# Nanobody design against a Halomonas EscE/YscE/SsaE co-chaperone

The surface covered by the starting nanobody lay on two helical stretches of the target, where leucine, valine and alanine side chains formed a nonpolar patch bordered by charged and polar residues. The target was an EscE/YscE/SsaE family type III secretion needle protein co-chaperone from Halomonas, or possibly one domain of it.

Target sequence: MNNLNMAGEMSSHDPLLSESLEQRLVQAKLLLDDLERNSSSKDMGALSAARVEFALAARALADELIAQGQQGRERGD

Starting nanobody (VHH): QLQLVESGGGLVQAGGSMRLSCAASRNIDNYMVGWHRQAPGKQRELVAKILFGITTYADSVKGRFTISRDNTKNTVYLQMNSLKVEDTAVYYCAATDLLAKKNYWGQGTQVTVSS

All complexes were modelled, and all binding outcomes were predicted from them rather than measured. Numbering is sequential along each chain and follows no antibody scheme.

At the start, the binder's CDR2 loop spanned both helices: Lys49 formed a salt bridge with target Glu22, Leu51 and Phe52 lay over target Leu25 and Val26, Ile54 met target Ala58 and Leu61, and Thr56 rested on target Leu65. Binder Met32 in CDR1, and Leu98 and Leu99 in CDR3, added contacts along the first helix. Each variant changed the incumbent, meaning the best binder up to that point.

## 1. Asn30→Lys/Thr56→Leu

What Asn30→Lys/Thr56→Leu did was reduce predicted binding. Binder Asn30 in CDR1 had only grazed target Val26, Lys29, Leu30 and Asp33, while binder Thr56 had rested on target Leu65. The variant could not be placed reliably, so its contacts offered no explanation, and neither change could be singled out. The starting design remained the incumbent.

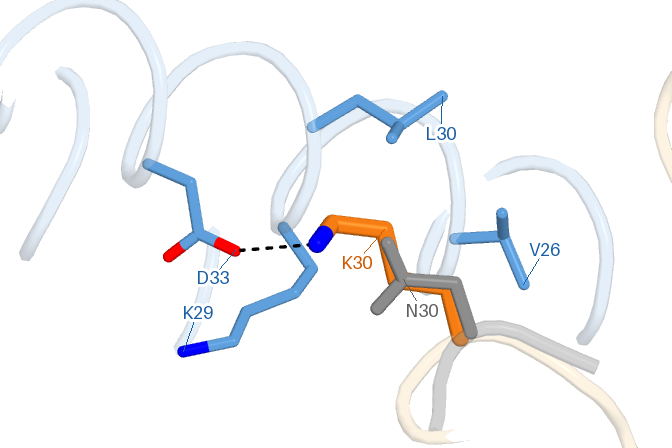
Asn30→Lys, with the old side chain in gray, the new one in orange, and target Val26, Lys29, Leu30 and Asp33 in blue. Each close-up shows one of several predicted models, with close polar atoms joined by dashes; some don't hold up in repeat predictions, and the text doesn't count them.

## 2. Phe52→Leu/Thr56→Ala

In the Phe52→Leu/Thr56→Ala variant, the modelled interaction with the target was strengthened. Binder Leu52 kept the phenylalanine's contacts with target Leu25, Val26 and Lys29, and binder Ala56 touched target Gln70 as well as Leu65. The pose shifted, adding a hydrogen bond between the backbones of binder Tyr57 and target Gln70, and another from binder Lys62 to the backbone of target Gly69.

Smaller side chains may have let CDR2 settle more favorably, though the two contributions could not be separated. Both changes were carried forward.

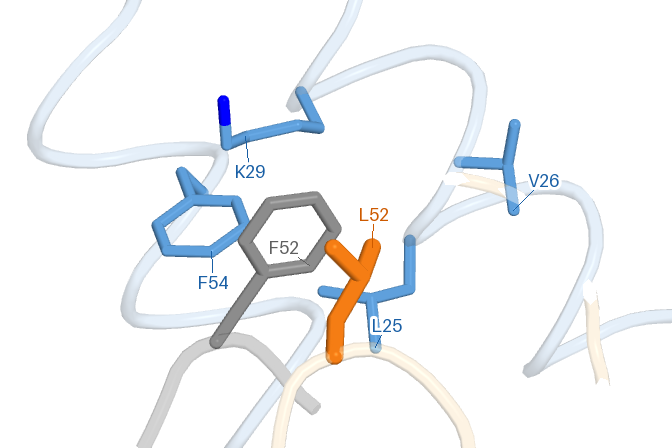
Phe52→Leu with target Leu25, Val26, Lys29 and Phe54.

## 3. Gly53→Asp

Once Gly53→Asp was made, the binder was expected to bind worse. Neither residue held a steady target contact from this CDR2 position, but the pose moved and both recently gained hydrogen bonds disappeared. Binder Leu52 traded target Val26 for target Phe54, and binder Lys62 approached the similarly charged target Arg73. Glycine may have allowed a loop shape that aspartate disfavored, and it was retained.

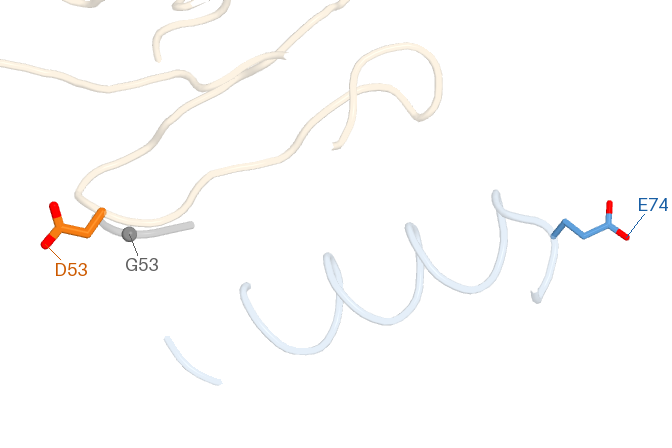
Gly53→Asp with target Glu74.

## 4. Met32→Tyr/Ile54→Arg

According to the model, Met32→Tyr/Ile54→Arg likely diminished binding greatly. Binder Met32 had lain against target Glu22, and binder Ile54 against target Leu61 and Ala62. No dependable pose emerged afterward. Burying a charged arginine on that nonpolar surface could have been costly, but the bulky tyrosine might also have contributed. Both changes were dropped.

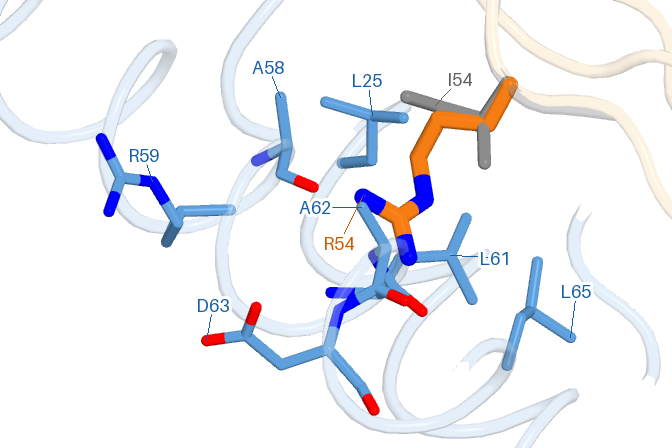
Ile54→Arg laid onto the earlier design's pose, with target residues including Leu25, Ala58, Leu61, Ala62 and Leu65.

## 5. Ile54→Leu

Following Ile54→Leu, the complex showed essentially unchanged predicted binding. In a shifted pose, this CDR2 side chain kept its contact with target Leu61 and exchanged target Ala62 for Ala58. The two isomers apparently covered the nonpolar patch about equally well. The incumbent kept Ile54.

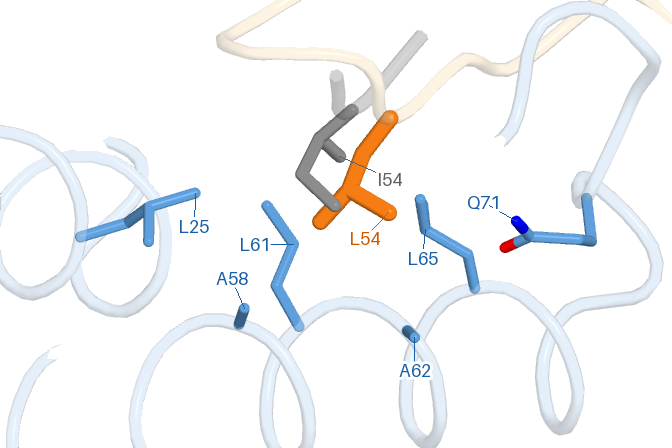
Ile54→Leu with target Leu25, Ala58, Leu61, Ala62, Leu65 and Gln71.

## 6. Ala56→Leu

Owing to Ala56→Leu, the modelled complex weakened sharply. Binder Ala56 had fitted against target Leu65 and Gln70, whereas the leucine variant had no trustworthy placement. A larger side chain probably crowded the spot where CDR2 approached the target backbone. This also fitted the first variant, which had included the same leucine. Alanine stayed.

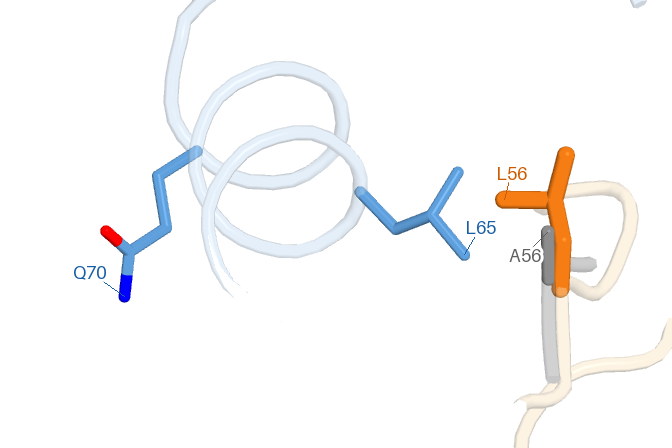
Ala56→Leu with target Leu65 and Gln70.

## 7. Leu51→Phe/Gly53→Asn

The effect of Leu51→Phe/Gly53→Asn was to cut predicted binding severely. In CDR2, Leu51 had sat on target Glu22, Leu25 and Val26, while binder Gly53 had no lasting partner. The new pose was too uncertain to interpret. The ring may have been too large, or losing glycine may again have disturbed the loop. Neither change was kept.

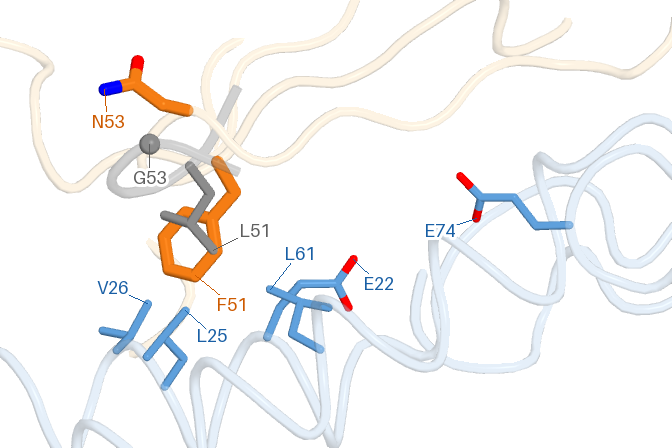
Leu51→Phe/Gly53→Asn with target Glu22, Leu25, Val26, Leu61 and Glu74.

## 8. Ala56→His/Leu98→Asn

In the Ala56→His/Leu98→Asn variant, the computed interaction was greatly weakened. Binder Ala56 had contacted target Leu65 and Gln70, and Leu98 in CDR3 had leaned on target Glu22. No clear binding arrangement remained. Histidine might have crowded its site, as suspected for leucine, while asparagine offered less nonpolar surface for packing. The effects were not separable, and the incumbent stood.

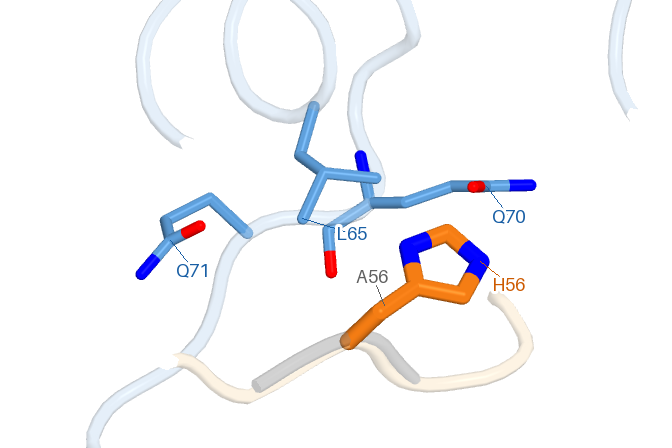
Ala56→His laid onto the earlier design's pose, with target Leu65, Gln70 and Gln71.

## 9. Asn30→Gly

With Asn30→Gly in place, the binder was predicted to bind about equally well. The CDR1 asparagine had skimmed target Val26, Lys29, Leu30 and Asp33, and glycine, in a different pose, just brushed target Gln27. Such marginal contacts suggested that the side chain had contributed little, although the altered pose complicated the comparison. The change was not adopted.

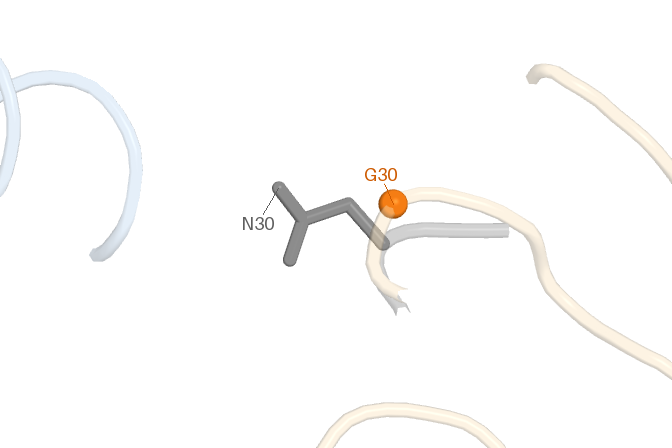
Asn30→Gly, with the old binder laid onto the new pose and no target residue near enough to draw.

## 10. Ile54→Phe

From what the model indicated, Ile54→Phe likely enhanced binding. Isoleucine had touched target Leu61 and Ala62, and the ring also reached target Leu25, Ala58 and Leu65, bridging the two helices. As the pose shifted, binder Ala56 lost target Leu65. Binder Tyr57 still hydrogen-bonded through its backbone to target Gln70, though no longer to that residue's backbone.

The broad aromatic side chain probably buried more of the hydrophobic patch than isoleucine or leucine could. This variant became the incumbent.

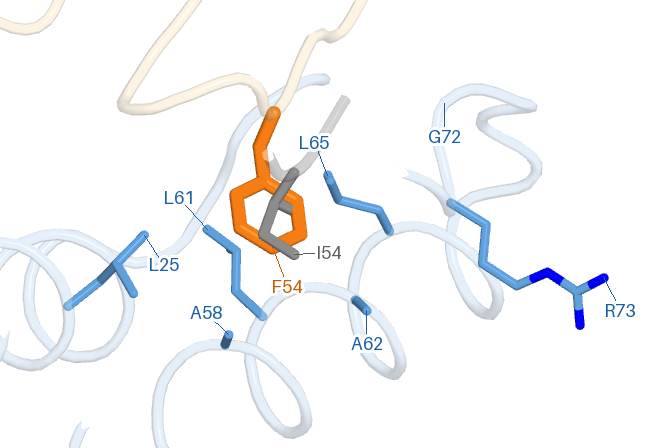
Ile54→Phe with target Leu25, Ala58, Leu61, Ala62, Leu65, Gly72 and Arg73.

## 11. Lys49→Glu

After Lys49→Glu, the complex showed badly impaired predicted binding. Lys49 in CDR2 had formed a salt bridge with target Glu22, and had both touched target Leu16 and hydrogen-bonded to its backbone. The variant yielded no credible pose. Reversing the charge presumably replaced attraction to target Glu22 with repulsion, while also removing a hydrogen-bond donor. Lysine was retained.

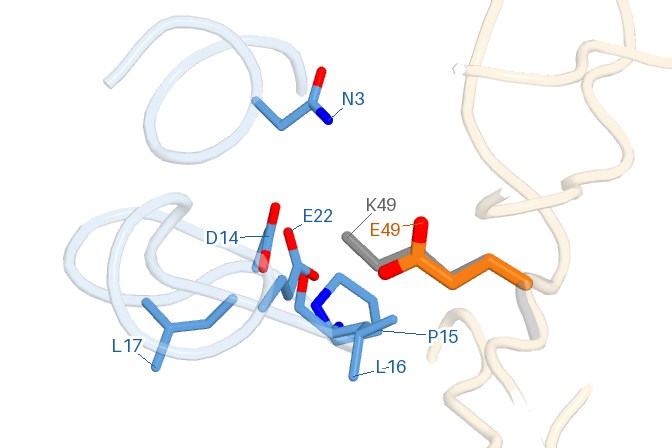
Lys49→Glu laid onto the earlier design's pose, with target residues including Asp14, Leu16 and Glu22.

## 12. Lys49→Trp/Leu99→Ser

As a result of Lys49→Trp/Leu99→Ser, the modelled complex became far weaker. Binder Lys49 had engaged target Leu16 and Glu22, and Leu99 in CDR3 had covered target Val26 and Gln27. The variant's position on the target was unresolved. Tryptophan could not supply the salt bridge, and serine was small and polar, so either loss might have mattered. Both changes were discarded.

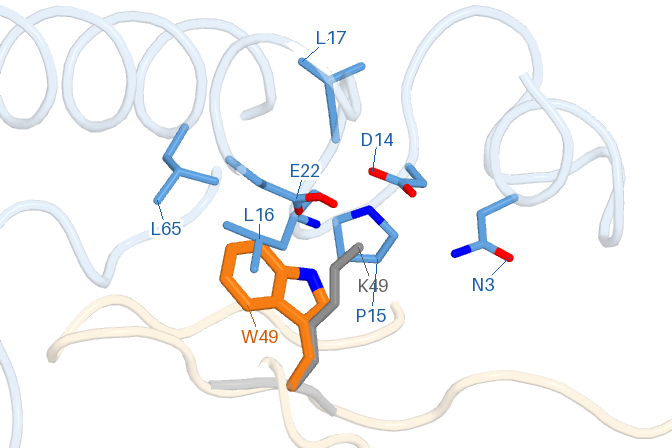
Lys49→Trp laid onto the earlier design's pose, with target residues including Leu16, Glu22 and Leu65.

## 13. Lys101→Arg

Lys101→Arg basically left predicted binding as it was. Both side chains made only glancing contact with target Gln23. The swap preserved the positive charge at a peripheral CDR3 position, which plausibly explained the lack of effect. The incumbent kept Lys101.

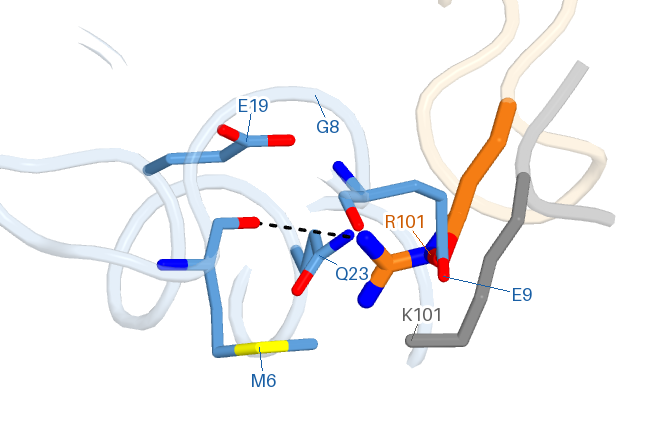
Lys101→Arg with target Met6, Gly8, Glu9, Glu19 and Gln23.

## 14. Leu51→Lys

When Leu51→Lys was made, the binder was expected to bind far worse. In the incumbent, this CDR2 leucine had nestled against target Glu22 and Val26. With lysine, no reliable complex was found. Despite the nearby glutamate, the site seemed to need nonpolar packing, perhaps because a charge there would be partly cut off from water. Leucine remained.

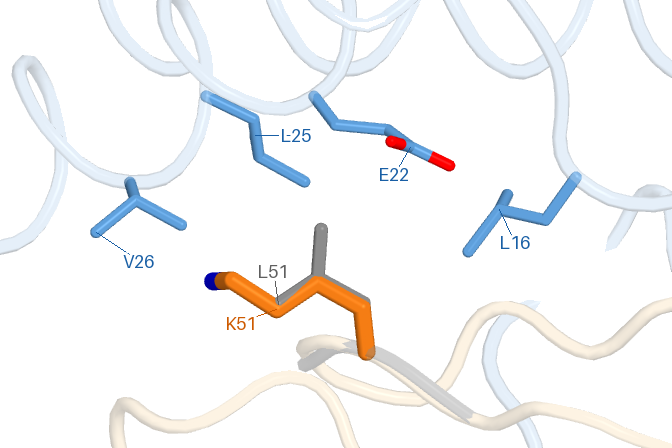
Leu51→Lys laid onto the earlier design's pose, with target Leu16, Glu22, Leu25 and Val26.

## 15. Met32→Arg

Going by the model, Met32→Arg likely improved binding. The CDR1 methionine had by then only a faint contact with target Glu22, whereas arginine formed salt bridges with both target Glu19 and Glu22. Its long, positively charged side chain appeared well suited to two acidic residues about one helical turn apart. The change was carried into the new incumbent.

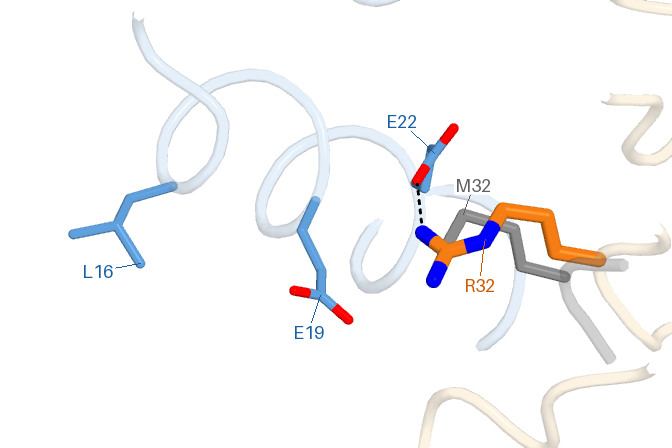
Met32→Arg with target Leu16, Glu19 and Glu22.

## 16. Tyr57→Arg

Following Tyr57→Arg, the complex showed much the same computed binding. Both residues hydrogen-bonded to target Gln70 through the CDR2 backbone. Because that bond used the binder's main chain, the identity of the side chain probably mattered little. Tyrosine stayed in place.

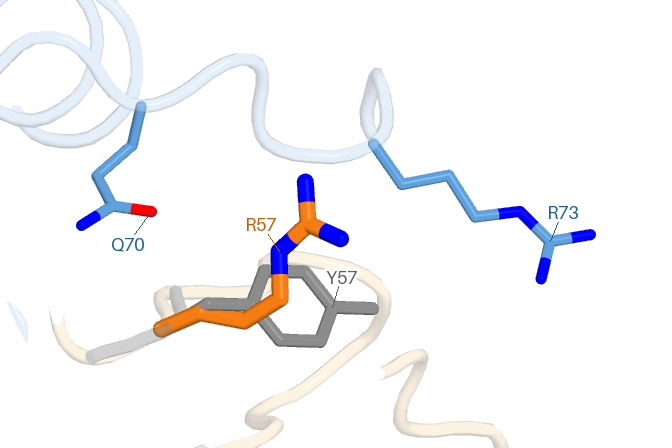
Tyr57→Arg with target Gln70 and Arg73.

## 17. Asn30→Val

With Asn30→Val, the complex was predicted to stay about as strong as before. Binder Asn30 now rested against target Leu30, and valine did the same. The more hydrophobic residue found no additional partner, consistent with a tolerant CDR1 position at the rim of the interface. The change was not kept.

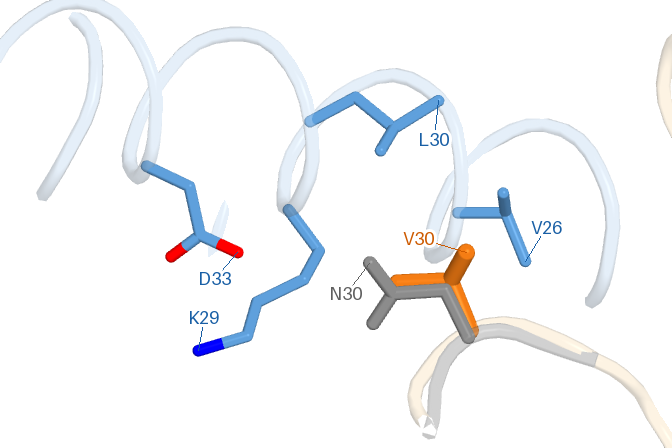
Asn30→Val with target Val26, Lys29, Leu30 and Asp33.

## The final design

The best design overall carried Met32→Arg/Phe52→Leu/Ile54→Phe/Thr56→Ala. Its predicted binding was far better than that of the starting nanobody, and its interface was modelled with confidence.

Final sequence: QLQLVESGGGLVQAGGSMRLSCAASRNIDNYRVGWHRQAPGKQRELVAKILLGFTAYADSVKGRFTISRDNTKNTVYLQMNSLKVEDTAVYYCAATDLLAKKNYWGQGTQVTVSS

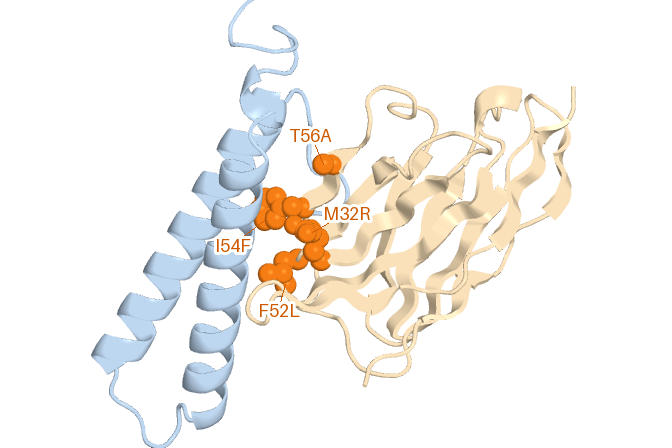
The whole final complex, with the target in pale blue, the binder in pale orange, and side chains that differ from the start as orange spheres.

## What this target wants from a binder

The predictions favored hydrophobic coverage of both helices. At binder position 54, phenylalanine outperformed isoleucine, which leucine had only matched, and it reached target Leu25, Ala58, Leu61, Ala62 and Leu65. Binder Leu51 and Leu52 covered the area around target Val26. Binder Leu98 and Leu99 extended the packing from target Glu19 to Gln27, although neither was changed alone.

They also favored long, positively charged side chains facing the acidic edge of the site, with binder Lys49 paired to target Glu22 and binder Arg32 to target Glu19 and Glu22.

Small residues appeared to suit binder positions 53 and 56. In the final model, binder Gly53 shared a backbone hydrogen bond with target Glu74, which binder Thr55 also touched, and binder Ala56 sat against target Gln70. Binder positions 30, 57 and 101 tolerated the substitutions tried without gaining from them.

The predictions argued against a negative charge at binder position 49, lysine at 51, aspartate in place of Gly53, and a side chain as bulky as leucine at 56. Arginine at 54, phenylalanine at 51 and small polar residues at 98 or 99 were also suspect, though only on the evidence of paired changes.